# Redesigning a nanobody against a Hyphomicrobiales histidine kinase

The target was a histidine kinase from Hyphomicrobiales, possibly a single domain of it.

Target sequence: MAQQASMAFASPGGEKSKPSRKRPIDLVHLTRETYGNRALETEILSLFSRQTCGIVDRLLHANTDERVRLAKSLKGSARAVGAFRVAEMAEAIEQAPSDSRKIRDMEPVIDDVRDYIAAITR

Starting nanobody, numbered sequentially along the chain: QVQLQESGGGLVQPGGSLRLSCAASGFLLRLFPMSWVRQAPGEGREWVSSIDPGDDTTYYADSVKGRFTIARDNVKNTLYLLMDSLKSDDTAVYYCARSFIPDDYDSWGQGTQVTVSS

Here is the predicted structure of the unmutated complex.
């Protein structure tokens, strides 16, 4: 009801109500979504890291229709795991799929997420 | 320990309907993109439909738009594919699959056969 007006929190895709910028993954979000199931959290993080390996190259080689499909899927997956910066960038690619610079700009952000996941799942 | 079990396939006449189910265990469906993928005899695998985690945005291959509906029951942890207006070209083994990225699936079910013939 009142939540329909986005009053409780800003939409992802900007600098408005900031998730923690020093962490590539919002672990509070992930813990909430998994009801504290640590094994599930670890599996989700590991799978996200594995399946996003090479996503920038895949996007760059895709036509614009496939870029939209990939970006939409990446956006949803990134939001589920709490990688909100990745989700923002995926949304920008979805909205401008011919802009290869946006795709390349995502690479260091993906790398940071993957490095972070590796550090916390050892 | 991730397991996916498809069911609900069968023999149906053109124009008929079927509901496929995919029971998931070992993970929460609502947190993963889930897909239906089919494989017709002698063909490669063809993506059919996907549903995003969280907001349940749905996607369909052009060949099934308007005829198929993907849905998810988070209480039963079950994915569905509702198939209407079936055609002979829909004959295939249907799999449900988990992934974060389309076409990069890490878990599959055993499949359920759908046969559309008069």
């Amino acid at each position: 009801m009142a939540q329909q007006a986005s009053m409780a929190f800003a939409s992802p895709g900007g600098e408005k109500s900031k998730p923690s910028r020093k962490r590539p993954i919002d672990l509070v979000h992930l813990t909430r979504e998994t009801y504290g199931n640590r094994a599930l959290e670890t599996e989700i993080l590991s799978l996200f890291s594995r399946q996003t390996c090479g996503i920038v190259d895949r996007l760059l080689h895709a036509n614009t229709d496939e870029r939209v499909r990939l970006a939409k899927s990446l956006k949803g997956s990134a939001r589920a795991v709490g990688a909100f910066r990745v989700a923002e960038m995926a949304e920008a690619i979805e909205q401008a799929p011919s802009d290869s610079r946006k795709i390349r700009d995502m690479e260091p952000v993906i790398d940071d997420v993957r490095d972070y996941i590796a550090a916390i799942t050892r | 320990q991730v397991q996916l079990q498809e069911s609900g396939g069968g023999l149906v006449q053109p124009g008929g309907s079927l509901r496929l189910s995919c029971a998931a265990s070992g993970f929460l469906l609502r947190l993963f993109p889930m897909s239906w993928v089919r494989q017709a005899p002698g063909e490669g695998r063809e993506w059919v439909s996907s549903i995003d985690p969280g907001d349940d945005t749905t996607y369909y291959a052009d060949s099934v738009k308007g005829r198929f509906t993907i849905a998810r029951d988070n209480v039963k942890n079950t994915l569905y594919l509702l198939m209407d207006s079936l055609k002979s070209d829909d004959t295939a083994v249907y799999y449900c699959a988990r992934s974060f990225i389309p076409d990069d699936y890490d878990s599959w079910g055993q499949g359920t056969q759908v046969t559309v013939s008069s």

All structures were predicted, and every effect came from comparing computed interfaces, with nothing measured experimentally.

## The CDR3 loop around target Gln51

The first variant put tyrosine in place of Asp104, in the nanobody's CDR3, and was predicted to leave binding about the same. Aspartate had rested against target Gln51 and hydrogen-bonded to it through the backbone, whereas tyrosine only grazed target Arg50. Binder Phe100 and Ile101 also shed contacts, at no evident cost. The starting design remained the baseline.

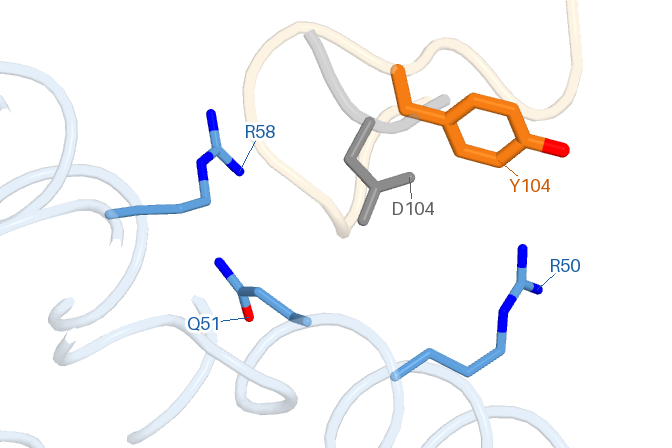
Tyrosine (new, orange) in place of Asp104 (old, gray), with target Arg50, Gln51 and Arg58 in blue. The close-ups each come from a single predicted structure, whose polar contacts are dashed; the text counts only contacts that most of the models share.

Leucine in place of Phe100, in the same loop, was predicted to strengthen binding and entered the baseline. Leucine kept the packing against target Leu47, Phe48 and Ser77 and the backbone hydrogen bonds to Gln51 and Ser77. It gave up packing on target Ile44, Gln51 and Val81, along with a backbone bond to Ser73. A smaller aliphatic group may fit this largely nonpolar patch more comfortably, although the contacts alone did not explain the gain.

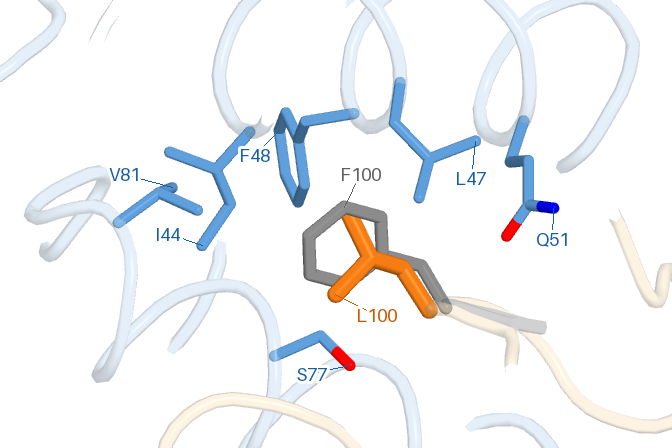
Leucine in place of Phe100, among target Ile44, Leu47, Phe48, Gln51, Ser77 and Val81.

## CDR1 and the neighboring nonpolar patch

Alanine in place of Arg30, in CDR1, was predicted to weaken binding and was set aside. Arginine had formed a salt bridge with target Glu33, hydrogen-bonded to its backbone, and both bonded to and lain against target Tyr35. Alanine made no lasting contact, presumably because a methyl group has neither the reach nor the polarity for these partners.

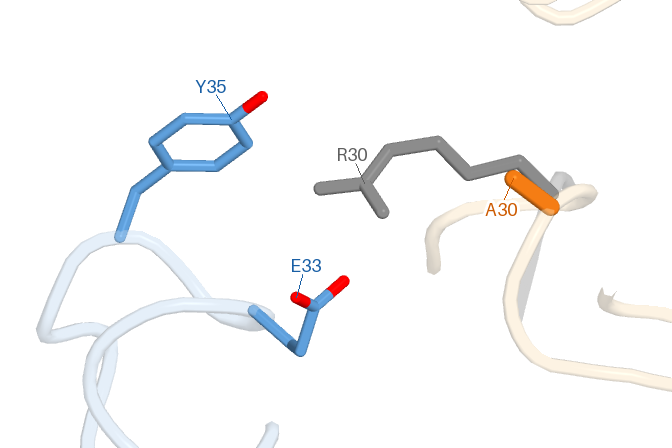
Alanine in place of Arg30, near target Glu33 and Tyr35.

With aspartate in place of Leu100, in CDR3, binding was predicted to weaken greatly, so leucine stayed. The variant could not be placed reliably on the target, leaving its contacts unknown. Leucine had lain against target Leu47 and Phe48, where a carboxylate would probably lose its surrounding water without finding a compensating charge.

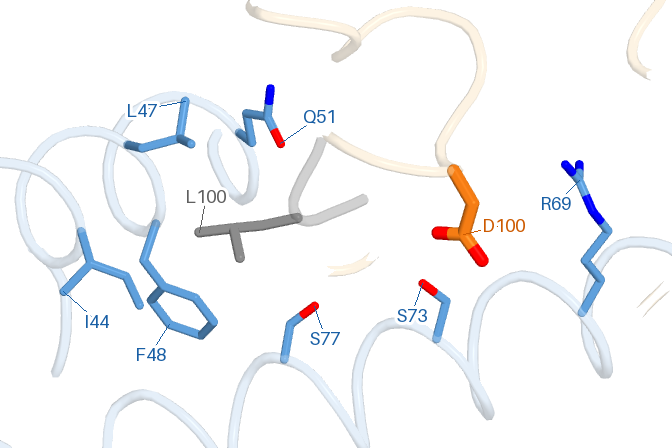
Aspartate in place of Leu100, overlaid on the earlier design's pose, with target Ile44, Leu47, Phe48, Gln51, Arg69, Ser73 and Ser77.

Aspartate in place of Pro33, in CDR1, was predicted to strengthen binding greatly, and this variant became the baseline. Proline had only brushed target Ser73 and Ser77, while aspartate hydrogen-bonded to Ser73. Binder Tyr59 also moved from target Lys72 to Arg69. The gain plausibly came from giving the serine a polar partner, something a proline ring cannot supply.

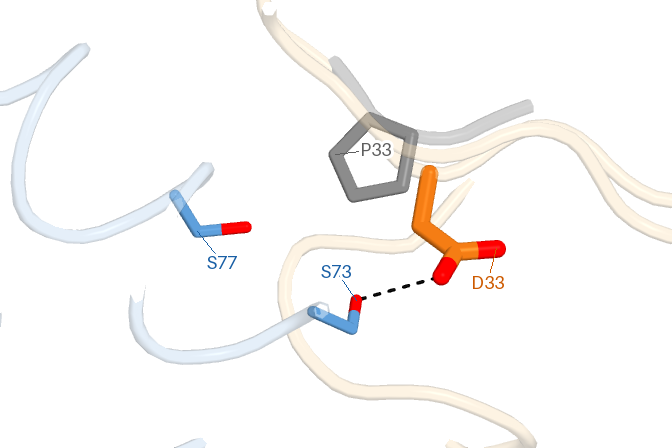
Aspartate in place of Pro33, beside target Ser73 and Ser77.

Isoleucine in place of Arg30 was predicted to weaken binding severely and was not kept. No dependable arrangement of the complex emerged, so the cause was uncertain. A branched hydrocarbon could not, however, reproduce arginine's salt bridge to target Glu33 or its hydrogen bonding to Glu33 and Tyr35.

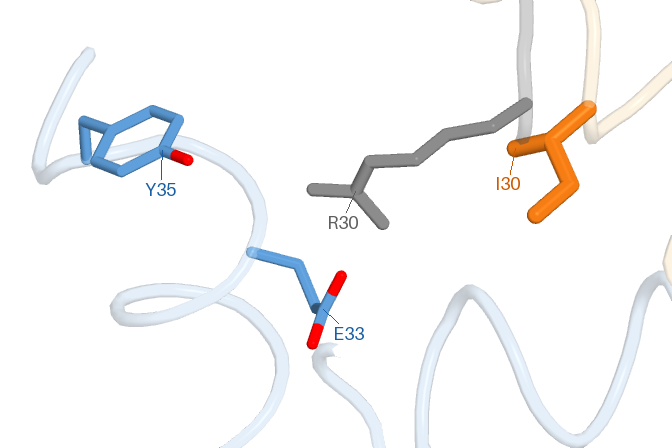
Isoleucine in place of Arg30, with target Glu33 and Tyr35.

## CDR2 and the CDR1 edge

Alanine in place of Pro53, in CDR2, was predicted to strengthen binding and was carried forward. Proline had pressed against target Gly76 and Ser77, whereas alanine only skimmed them and Ala80. Meanwhile, binder Leu31 and Leu100 both regained contact with target Ile44. Removing the rigid ring may have let the other loops settle onto the nonpolar patch.

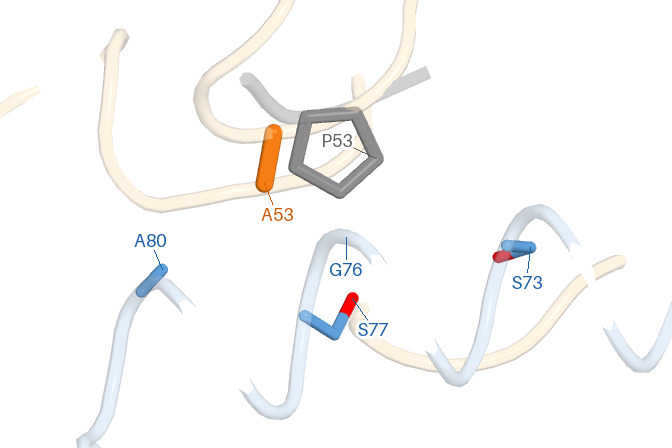
Alanine in place of Pro53, facing target Ser73, Gly76, Ser77 and Ala80.

A variant with tyrosine in place of Arg30, in CDR1, was predicted to bind much more weakly, and the baseline stood. The salt bridge and hydrogen bond to target Glu33 gave way to glancing contact with Glu33 and Tyr35. Binder Leu31 also came away from Glu33, suggesting that the bulky ring disturbed its neighbor.

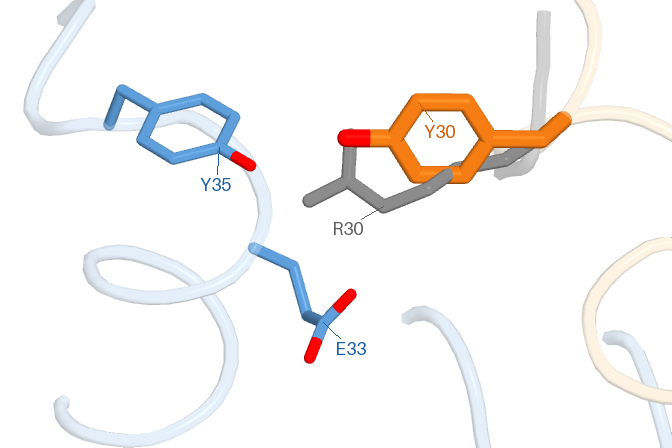
Tyrosine in place of Arg30, near target Glu33 and Tyr35.

Leucine in place of Asp52, in CDR2, was predicted to strengthen binding and joined the baseline. Aspartate had hardly reached target Lys72 and Ser73, but leucine nestled against both. Binder Leu31 added contact with target Ala80, and binder Leu100 gained a backbone hydrogen bond to target Ser73. A nearby lysine might seem to call for an acid, yet its long hydrocarbon stem can also support a nonpolar partner, which may be why leucine suited this site.

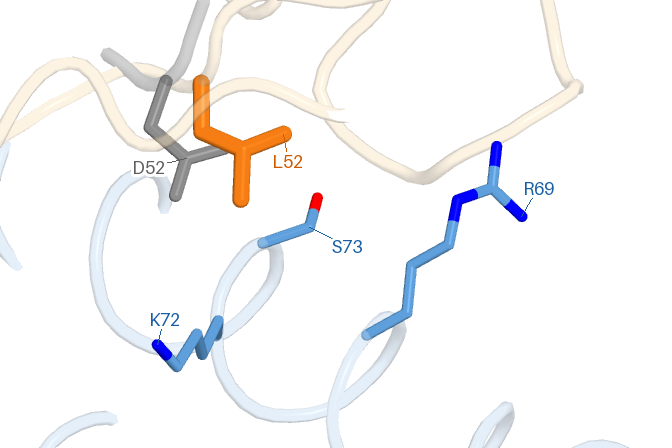
Leucine in place of Asp52, beside target Arg69, Lys72 and Ser73.

## The CDR3 backbone and adjoining CDR1 contacts

Leucine in place of Pro102, in CDR3, made little predicted difference to binding and was not adopted. The backbone bond to target Arg58 survived and another formed to Ser73, while packing moved from target Leu70 and Ser73 to Arg69. Binder Asp103 lost its salt bridge to that arginine, so gains and losses may have roughly canceled.

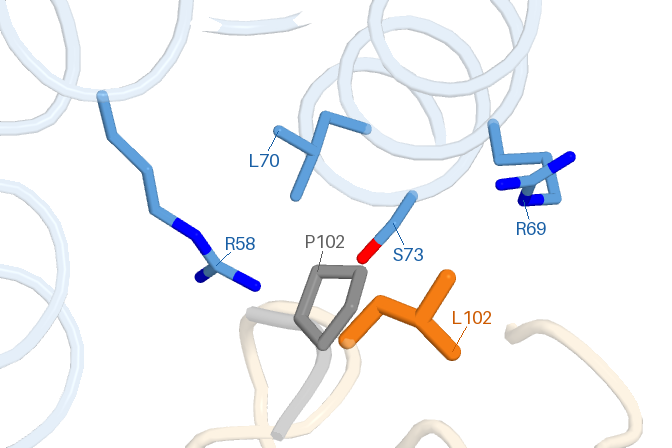
Leucine in place of Pro102, among target Arg58, Arg69, Leu70 and Ser73.

With histidine in place of Arg30, in CDR1, predicted binding was essentially unchanged, and arginine was retained. Histidine made only faint contact with target Glu33, without the salt bridge or hydrogen bond. Loss of those bonds therefore could not fully explain the alanine, isoleucine and tyrosine results. A compact polar ring may be acceptable beside the glutamate, although these mutations were made on different baselines.

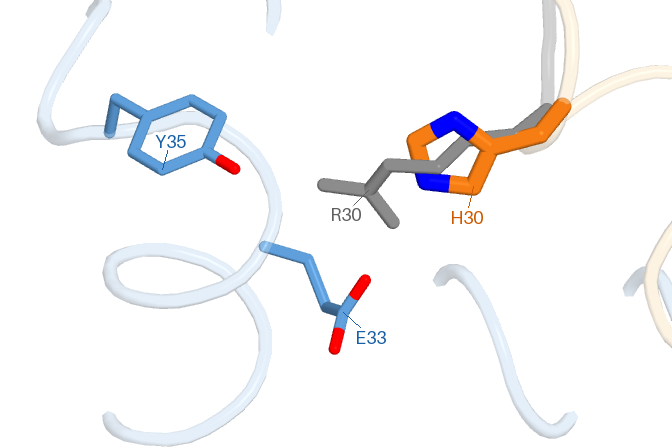
Histidine in place of Arg30, with target Glu33 and Tyr35.

Histidine in place of Ser99, in CDR3, was predicted to weaken binding sharply and was dropped. Serine had scarcely met target Gln51, and histidine found no consistent partner. The adjacent Leu100 exchanged target Ile44 and Phe48 for Arg50, while binder Leu52 lost contact with target Ser73. A small residue at position 99 may thus matter chiefly for the shape of the loop.

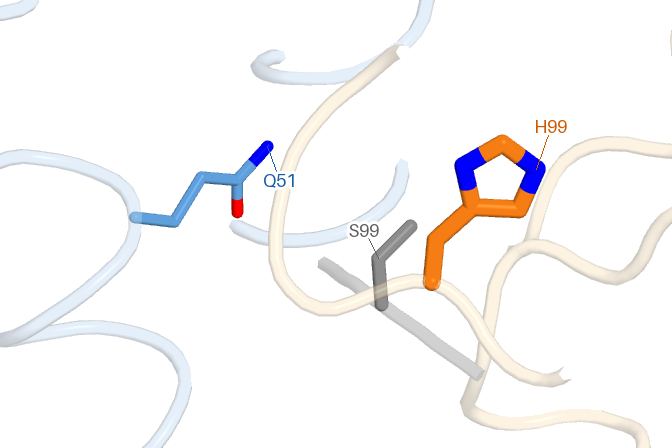
Histidine in place of Ser99, near target Gln51.

Glutamate in place of Asp104 was predicted to weaken binding greatly, so aspartate remained. The longer acid left target Gln51 for a salt bridge with Arg58, and binder Asp106 gained one with target Arg50. However, binder Leu100 again lost target Ile44 and Phe48, along with its backbone bond to Ser73. Since tyrosine had earlier given up Gln51 without penalty, the displacement of Leu100 seemed the likelier cause.

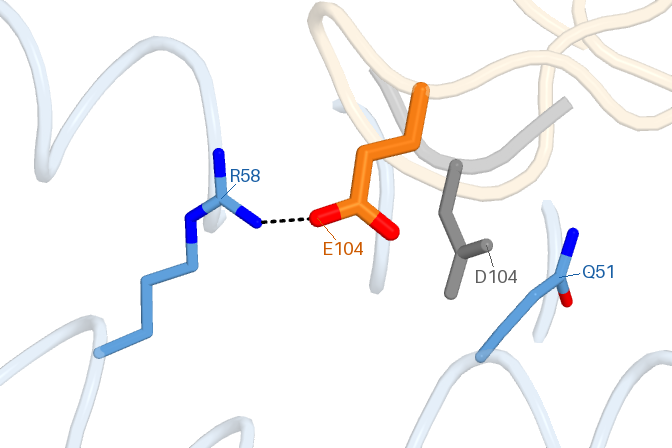
Glutamate in place of Asp104, with target Gln51 and Arg58.

Valine in place of Phe32, in CDR1, was predicted neither to strengthen nor to weaken binding appreciably, and the baseline held. Valine still met target Leu47 but fell short of Ile44, which binder Leu31 and Leu100 also left. New contacts may have compensated: binder Val2, Arg30 and Arg98 reached target Glu43, Tyr35 and Leu47, respectively.

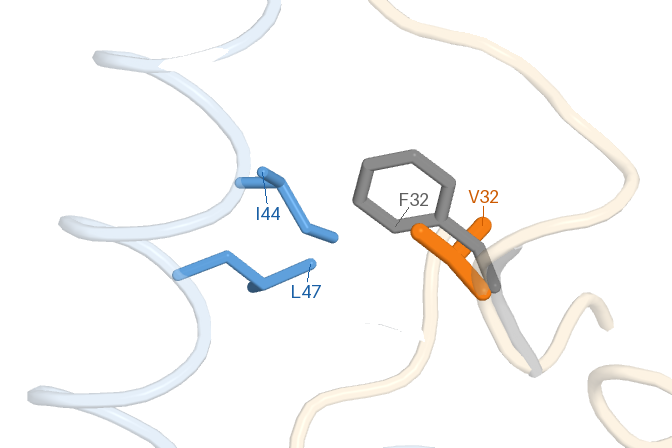
Valine in place of Phe32, beside target Ile44 and Leu47.

Leucine in place of Ile101, in CDR3, was predicted to weaken binding and was discarded. It stayed against target Gln51 but lost the backbone hydrogen bond there, and traded target Thr52 and Leu74 for Ile55. Binder Leu100 lost its packing on target Ile44 and Phe48 and its backbone bond to Ser77. The two side chains are isomers, so the position of the branch apparently affected how the loop was seated.

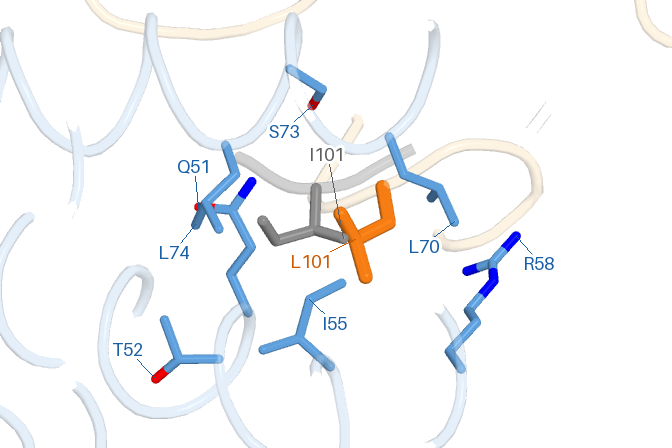
Leucine in place of Ile101, among target Gln51, Thr52, Ile55, Arg58, Leu70, Ser73 and Leu74.

## The CDR3 flank near target Arg58 and Arg69

Arginine in place of Asp103 left predicted binding about level and was not taken up. Aspartate had formed salt bridges with target Arg58 and Arg69, whereas the new arginine merely brushed Arg58. The contacts did not explain why charge reversal was tolerated, although salt bridges exposed to water often contribute little net stability.

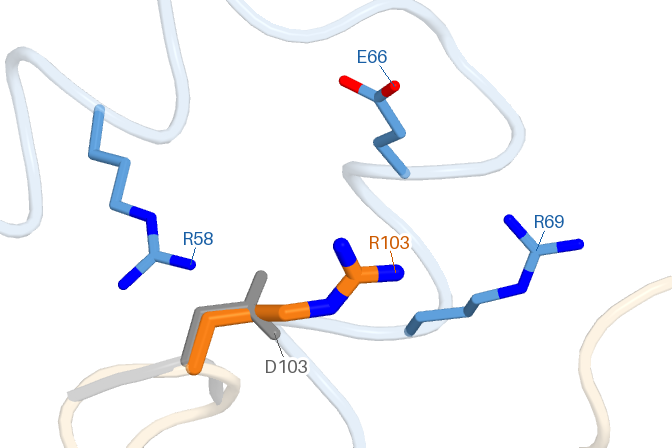
Arginine in place of Asp103, near target Arg58, Glu66 and Arg69.

Aspartate in place of Tyr105 was predicted to weaken binding, and tyrosine was kept. Both residues made only marginal contact with target Gln51, which left the result largely unexplained. Binder Leu31 did lose target Ile44, hinting that the tyrosine helped support the binding loops indirectly.

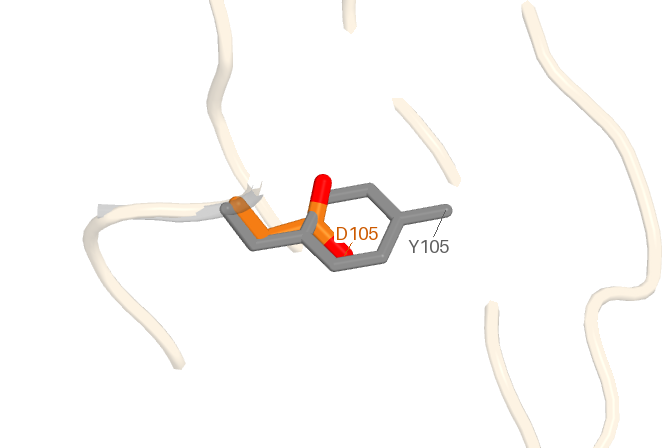
Aspartate in place of Tyr105, with no target residue near enough to be drawn.

For tyrosine in place of Asp103, the prediction was no real change in binding, and the baseline again stood. The salt bridges to target Arg58 and Arg69 disappeared, but tyrosine lay along Arg69 and hydrogen-bonded to it. Binder Trp47, in the framework, also met that arginine. Together with the arginine variant, this suggested that position 103 did not need a negative charge.

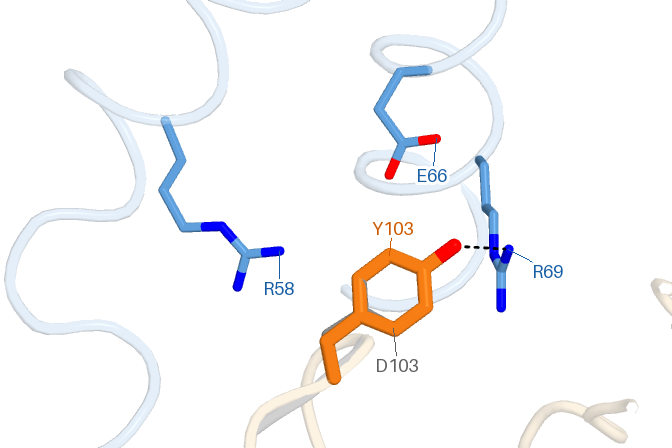
Tyrosine in place of Asp103, with target Arg58, Glu66 and Arg69.

## CDR1 between target Glu33 and Ile44

Aspartate in place of Leu31 was predicted to weaken binding drastically and was rejected. Leucine had fitted against target Glu33, Ile44 and Ala80, but the variant's placement was too uncertain to assign contacts. An acid here would probably suffer both from nonpolar surroundings and from repulsion by the glutamate.

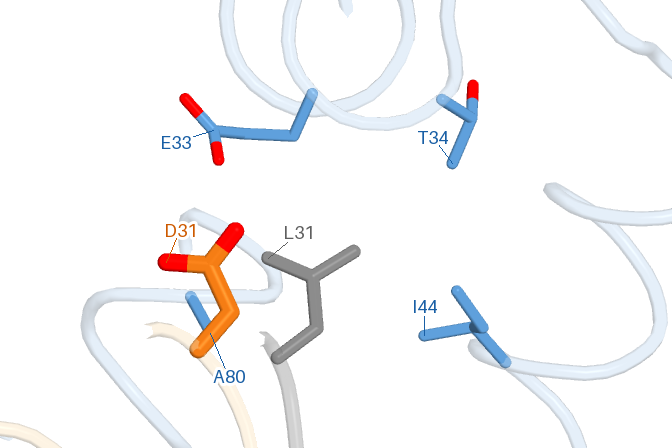
Aspartate in place of Leu31, with target Glu33, Thr34, Ile44 and Ala80.

## The interface as a whole

The best design carried aspartate in place of Pro33, leucine in place of Asp52, alanine in place of Pro53 and leucine in place of Phe100. It was predicted to bind far more strongly than the starting nanobody, and its interface was modeled with confidence.

Final sequence: QVQLQESGGGLVQPGGSLRLSCAASGFLLRLFDMSWVRQAPGEGREWVSSILAGDDTTYYADSVKGRFTIARDNVKNTLYLLMDSLKSDDTAVYYCARSLIPDDYDSWGQGTQVTVSS

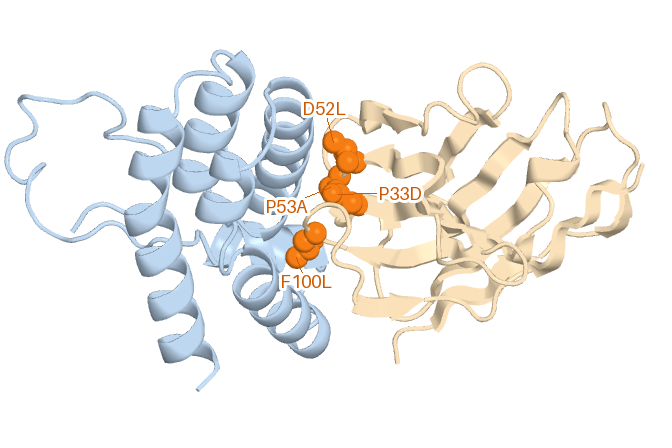
The final complex, with the target in pale blue, the nanobody in pale orange and the mutated side chains as orange spheres.

The predictions favored a binder that covered target Ile44, Leu47 and Phe48 with nonpolar side chains, especially leucines at binder positions 31 and 100, with phenylalanine or valine at 32. They also favored isoleucine at 101 and a CDR3 backbone hydrogen-bonded to target Gln51, Ser73 and Ser77. Along the target helix bearing those serines, the preferred binder residues were a hydrogen-bonding aspartate at 33, a nonpolar leucine at 52 and a small alanine at 53. Binder position 30 did best with arginine or histidine beside target Glu33, while 102 and 103 tolerated the replacements tried.

The predictions disfavored aspartate at binder positions 31, 100 and 105, and alanine, isoleucine or tyrosine at 30. They also argued against histidine at 99, leucine at 101 and glutamate at 104, each of which drew binder Leu100 away from target Phe48. Keeping that leucine seated appeared to matter more than adding salt bridges around it.